Mutating a nanobody against a Nannocystis VOC family protein

The target is a VOC family protein from Nannocystis, possibly a single domain of it: MTRKFFVNLPVRDLPKSMAFFLALGFEFDPKFSSDRSACMKVSEGTFVMLLTESFFGGFTKRELCDTRTHEEALFSFTAASRSDVDAIVAKATAHGGVSAGPPEDHGFMYDHGFYDLDGHGWNVVWTDPSAT

The starting nanobody, numbered sequentially along its chain, is: EVQLVESGGGLVQPGGSLRLSCAASGRTFSLLIMGWFRQAPGKGRELVASIGELGTYTYYPDSVEGRFTISRDNAKRMVYLQMNSLRAEDTAVYYCAALDEAHPWSDYQYWGQGTQVTVSS

Co-folded model of the target and the binder:
Amino acid sequence: MTRKFFVNLPVRDLPKSMAFFLALGFEFDPKFSSDRSACMKVSEGTFVMLLTESFFGGFTKRELCDTRTHEEALFSFTAASRSDVDAIVAKATAHGGVSAGPPEDHGFMYDHGFYDLDGHGWNVVWTDPSAT
Amino acid sequence: EVQLVESGGGLVQPGGSLRLSCAASGRTFSLLIMGWFRQAPGKGRELVASIGELGTYTYYPDSVEGRFTISRDNAKRMVYLQMNSLRAEDTAVYYCAALDEAHPWSDYQYWGQGTQVTVSS
């Protein structure tokens, strides 16, 4: 059995968050989506479950992180090129996200961050496939 | 610990309508995502409708969009599939299935025995 990895993220408005990530080019599996959750495929075997805040709260006794003032985590995914990295972040800011600052070019790696509608932090990364 | 029993299948002419019913027993019905799948001879099982636990989220593939309508009655523990404008390619065994939302990353866990729908003149 190949291990799968799921990240559960609370969102304030599930339909709006789905529209946000669709605009960034992500796909959702409608077979596993509901009134309280949406299954976003990041890659083969890797998923982000967007959950309403009330549904997310049912899985924990801890309070939800206040992402306006606290960095809960940073989630990274790869893109096909430097220009694709910047295009994804531009789409995020065009759809209500916030750029996390200017892109960073390390030669072998290029990254650009954004915060989504609920303040979750994302970093889009390209790595030079010729680098070892 | 969920049991699903379909009914309402049968023979219908092209352009006709059928309403399938699914009675659920066991676990709390209001926590389940419900779906209708179909399997035509020699083909894989395909999702044709799903409905969220509150009954407001629905999904249909393009092949049935506008012709099929899923609904649920949580008080009666029933799920329905209204099939209109039926075509020969809709001929299949139709299965009611349930997904426990506490395990939203698993495949549908509970399945009925199926009910045959045949669209033929």

All structures and effects on binding described here are computational predictions, not measurements.

The first variant, p.Tyr59Met in CDR2, is expected to reduce affinity. Neither it nor the starting template docks reliably, so contacts cannot explain the cost of exchanging this aromatic ring for a flexible chain.

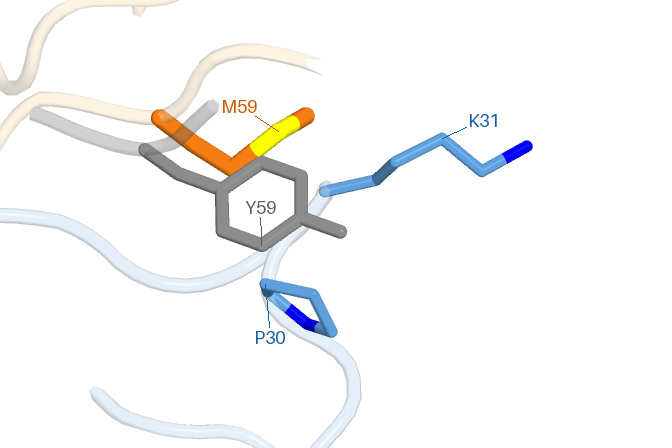
The p.Tyr59Met site with target Pro30 and Lys31; close-ups show old side chains in gray, new ones in orange and target residues in blue. In every panel, a dashed line is a polar contact in that particular model; some don't hold up in repeat predictions, and the text doesn't count them.

With p.Glu53Lys, also in CDR2, predicted affinity falls. The mutation reverses a charge, but the binding mode remains too uncertain to identify a partner.

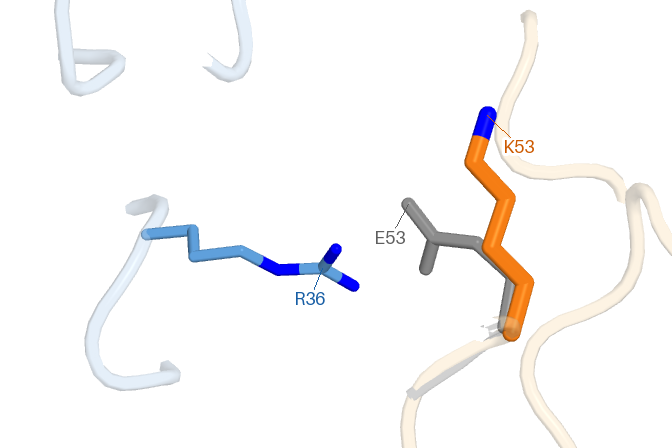
The p.Glu53Lys site with target Arg36, the old binder superimposed on the new pose.

The mutation p.Glu53Asp is also expected to reduce affinity. It preserves the charge on a shorter side chain and again yields no dependable pose.

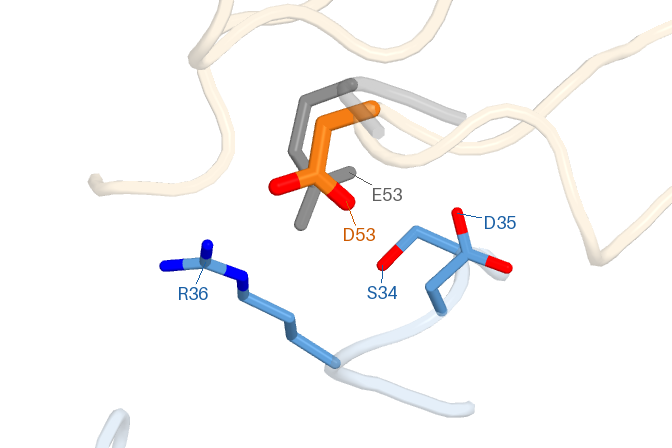
The p.Glu53Asp site with target Ser34, Asp35 and Arg36.

For p.Leu99Lys+p.Ala102Glu in CDR3, predicted affinity rises. A defined pose emerges, with Lys99 hydrogen-bonding to the backbone of target Lys31 and Glu102 grazing target Phe59. Lysine offers a hydrogen-bond donor that leucine's side chain lacks, although either mutation could be responsible. This variant becomes the template.

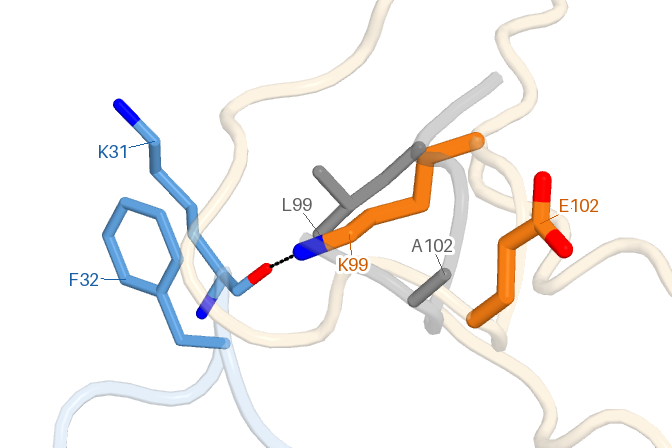
The p.Leu99Lys+p.Ala102Glu sites with target Lys31 and Phe32.

The CDR3 pair p.Glu101Asp+p.Tyr108Glu lowers predicted affinity. Asp101 retains the salt bridge to target Arg36 and adds contacts with target Ser34 and Phe55. Glu108, however, abandons the tyrosine's packing against target Lys31, which also loses its bonds to binder Lys99 and Asp107. These losses may outweigh the gains.

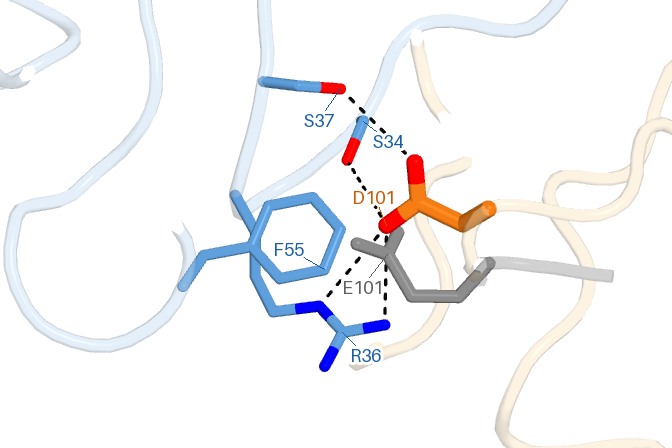
The p.Glu101Asp site with target Ser34, Arg36, Ser37 and Phe55.

On its own, p.Glu101Ala is expected to enhance affinity. The salt bridge to target Arg36 disappears, and alanine only brushes that residue and target Phe55. Binder Glu53 and Glu102 both pair with Arg36 in this variant, so another carboxylate nearby may have been a burden. Ala101 joins the template.

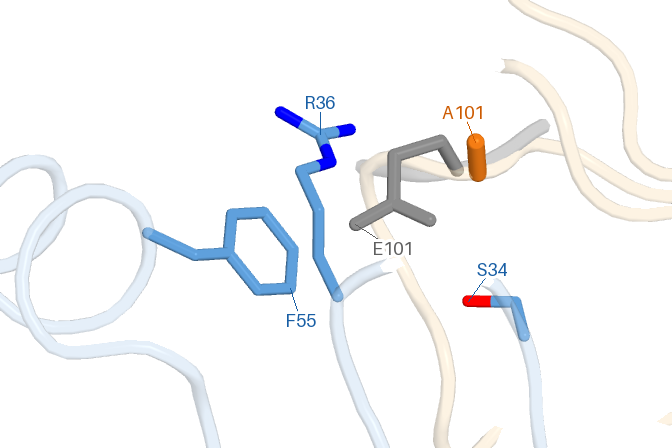
The p.Glu101Ala site with target Ser34, Arg36 and Phe55.

Combining p.Ser50Thr+p.Glu53Gln in CDR2 sharply lowers predicted affinity, and the pose becomes uncertain. Ser50 lies only lightly against target Pro30, whereas Glu53 hydrogen-bonds to target Ser34 and Asp35 and forms a salt bridge with target Arg36. Neutral glutamine cannot supply that bridge, a plausible cause, though threonine's added bulk may contribute.

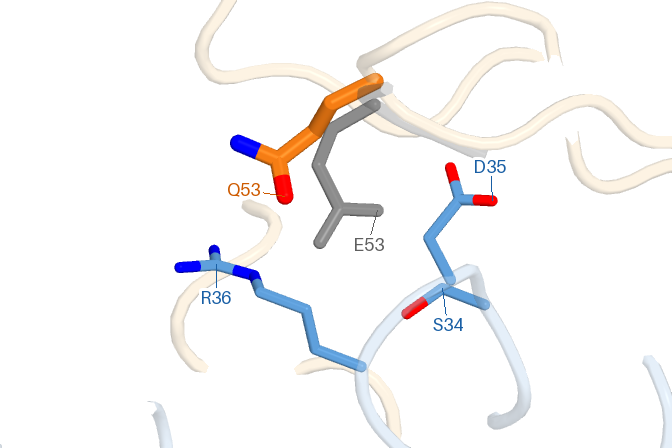
The p.Glu53Gln site with target Ser34, Asp35 and Arg36, the variant superimposed on the earlier pose.

With p.Glu53Asp+p.Pro104Phe, spanning CDR2 and CDR3, predicted affinity falls steeply. Asp53 keeps the salt bridge but loses the hydrogen bond to target Ser34 and the packing on target Arg36. Phe104 extends proline's contacts with target Ser37, Met49 and Phe55 to Leu51 and Phe59, while binder Trp105 loses hold of that Phe59. Shorter reach at 53 or an altered CDR3 shape could be responsible.

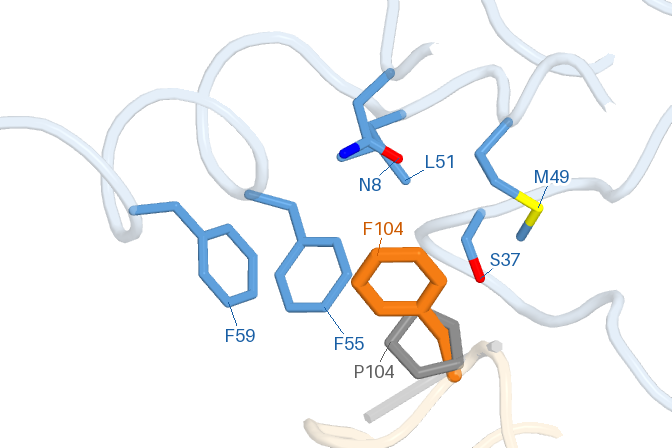
The p.Pro104Phe site with target Ser37, Met49, Leu51, Phe55 and Phe59.

The variant p.Gly55His+p.Asp107Ile, in the same two loops, is expected to reduce affinity. His55 preserves glycine's backbone hydrogen bond to target Asp35, but Ile107 gives up aspartate's packing on target Phe32, and binder Glu53 releases target Ser34. A more hydrophobic residue does not necessarily pack better against an aromatic neighbor.

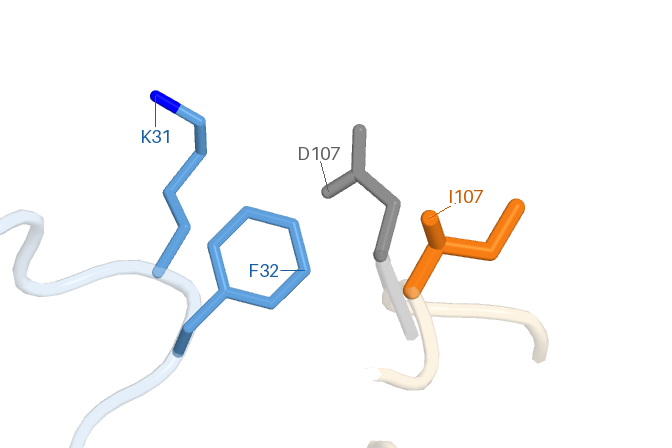
The p.Asp107Ile site with target Lys31 and Phe32.

Predicted affinity for p.Tyr59Ile+p.Tyr108Val is lower than the template's. Binder residue 59 shifts from target Pro30 to Ser33, and Val108 loses the tyrosine's light touch on target Lys31. Binder Ile33 and Phe37 gain packing, but Lys99 loses its hydrogen bond. Branched aliphatic groups may be poor substitutes for one or both flat rings.

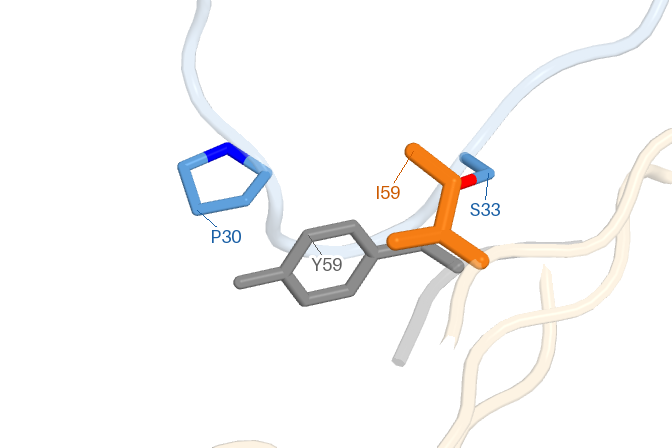
The p.Tyr59Ile site with target Pro30 and Ser33.

The pair p.Tyr59Phe+p.Lys99Arg leaves predicted affinity essentially unchanged. Binder Phe59 still rests on target Pro30, suggesting that the hydroxyl is dispensable, although framework Leu47 loses contact there. Arg99 keeps the bond to the target Lys31 backbone, adds one to the Ser33 backbone and packs on Phe32. With no net benefit, the template stays.

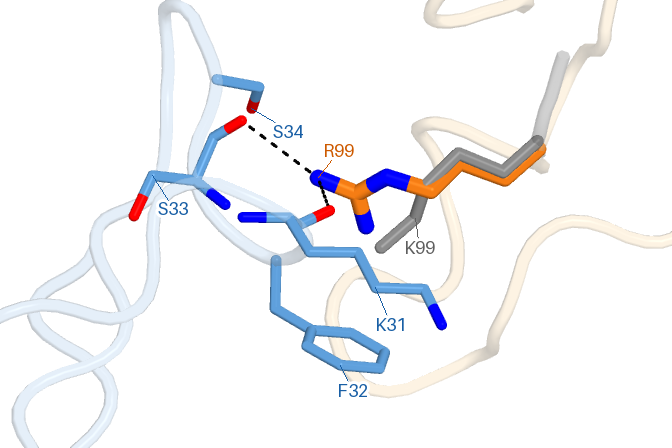
The p.Lys99Arg site with target Lys31, Phe32, Ser33 and Ser34.

Introducing p.Gly52Tyr in CDR2 is expected to reduce affinity greatly. Glycine just touches target Ser34 and Asp35, whereas tyrosine leaves no reliable pose. There is probably no room for a ring where the two chains approach so closely.

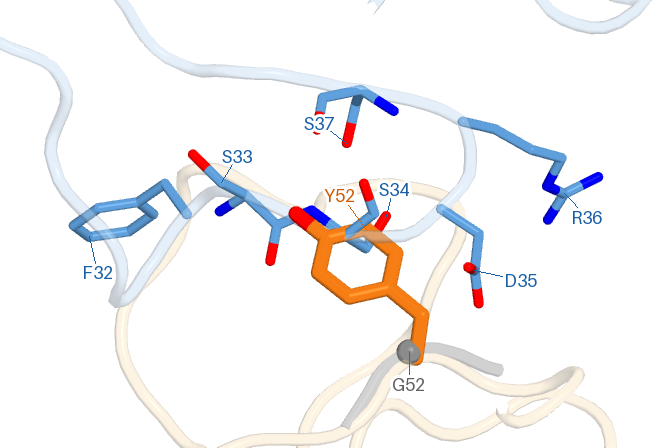
The p.Gly52Tyr site with target residues Phe32 to Ser37, the variant superimposed on the earlier pose.

For p.Leu54Asn+p.Glu102Ile, in CDR2 and CDR3, predicted affinity drops markedly and docking becomes uncertain. In the template, Leu54 packs on target Asp35 and bonds to it through the backbone, while Glu102 bridges to target Arg36. Asparagine offers less nonpolar surface and isoleucine has no charge, so either could undermine the grip on this loop.

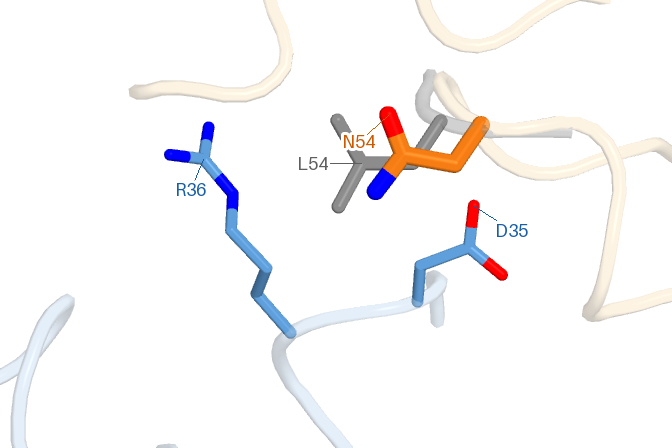
The p.Leu54Asn site with target Asp35 and Arg36.

The CDR3 variant p.Trp105Tyr+p.Asp107Glu is expected to enhance affinity. Tyr105 keeps tryptophan's packing on target Phe6 and trades target Phe59 for a hydrogen bond to target Asn8, while Glu107 continues to pack on target Phe32. Binder Glu53 gains a bond to the target Asp35 backbone, although it and Pro104 shed some packing. The new hydrogen bonds may explain the gain, but neither mutation is isolated. Both enter the template.

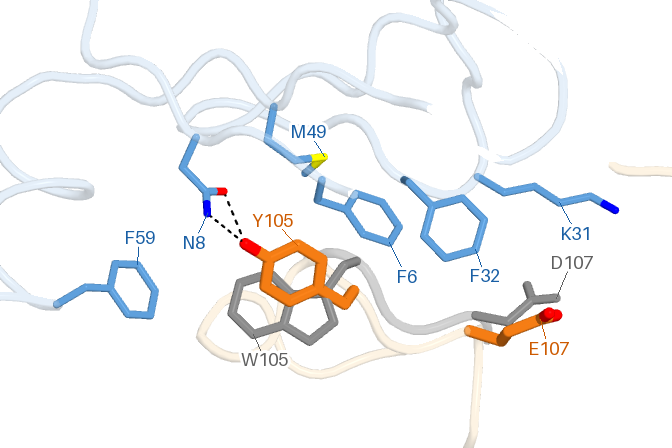
The p.Trp105Tyr+p.Asp107Glu sites with target Phe6, Asn8, Phe32 and Phe59.

With p.Tyr108Gly, predicted affinity falls substantially. Packing against target Lys31 vanishes, and a new salt bridge from binder Glu107 to target Lys4 does not compensate. The ring may both cover the lysine's hydrocarbon chain and support CDR3, consistent with the declines in the variants carrying glutamate or valine here.

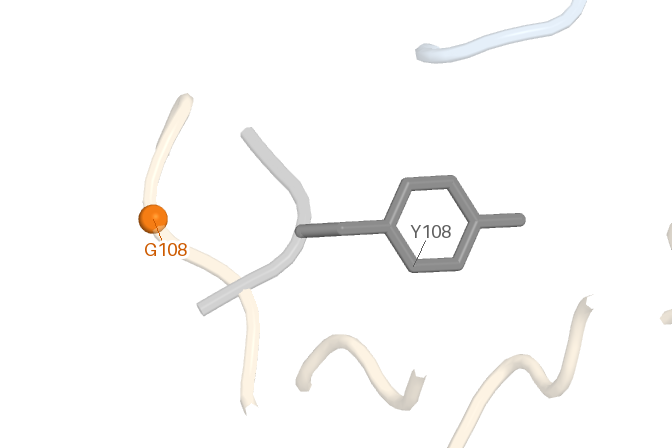
The p.Tyr108Gly site, with the old binder superimposed on the new pose and no target residue near enough to draw.

The mutation p.Ile33Val in CDR1 has no appreciable effect on predicted affinity. The smaller side chain still packs on target Ser34. Binder Glu53 and Lys99 each exchange a hydrogen bond for packing, apparently an even trade, and the template retains isoleucine.

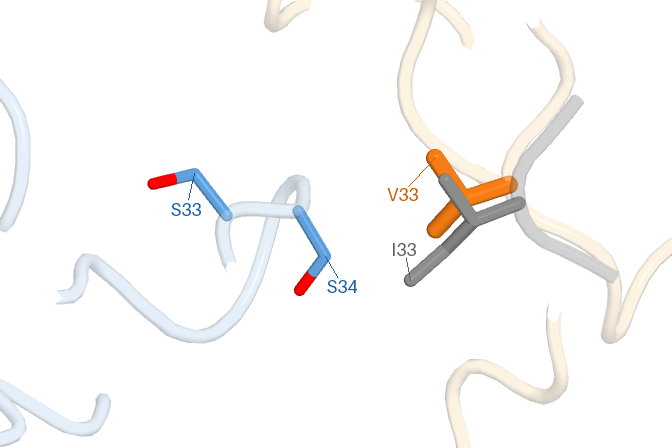
The p.Ile33Val site with target Ser33 and Ser34.

The best design is therefore p.Leu99Lys+p.Glu101Ala+p.Ala102Glu+p.Trp105Tyr+p.Asp107Glu. Its predicted affinity is far above that of the starting nanobody, and its interface is modelled with moderate confidence.

Its sequence is: EVQLVESGGGLVQPGGSLRLSCAASGRTFSLLIMGWFRQAPGKGRELVASIGELGTYTYYPDSVEGRFTISRDNAKRMVYLQMNSLRAEDTAVYYCAAKDAEHPYSEYQYWGQGTQVTVSS

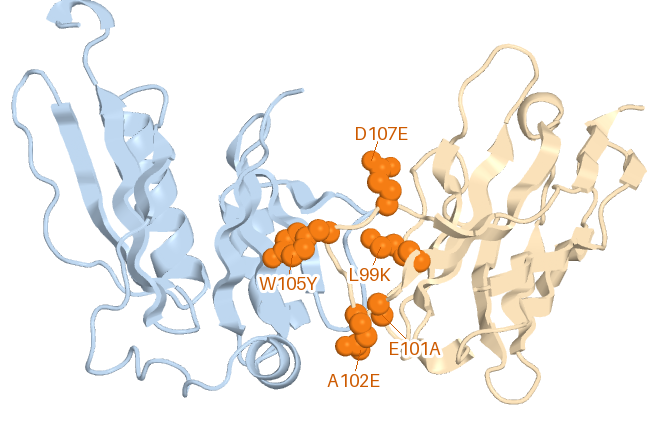
The final complex, with the target in pale blue, the binder in pale orange and mutated side chains as orange spheres.

The predictions favor a binder that grips the target loop from Pro30 to Arg36. Binder residues 53 to 57 surround target Asp35 with backbone hydrogen bonds, aided by packing from Leu54 and Tyr57. This arrangement appears to need a tiny residue at 52 and glutamate at 53, which reaches target Ser34 and Arg36. Glutamate at 102 also pairs with that arginine, while alanine is preferred to glutamate at 101.

Along the rest of the loop, the favored binder places an aromatic ring at 59 against target Pro30, lysine or arginine at 99 by the target Lys31 backbone, and tyrosine at 108 against that lysine. Isoleucine or valine serves at 33. Binder Tyr105, meeting target Phe6 and Asn8, is favored together with Glu107 on target Phe32, while Pro104 rests on target Phe55.

The clearest changes to avoid are bulk at 52, shortening or reversing the acid at 53, and loss of the ring at 108. Phenylalanine at 104 and isoleucine at 102 or 107 are also suspect, though they appear only alongside other mutations.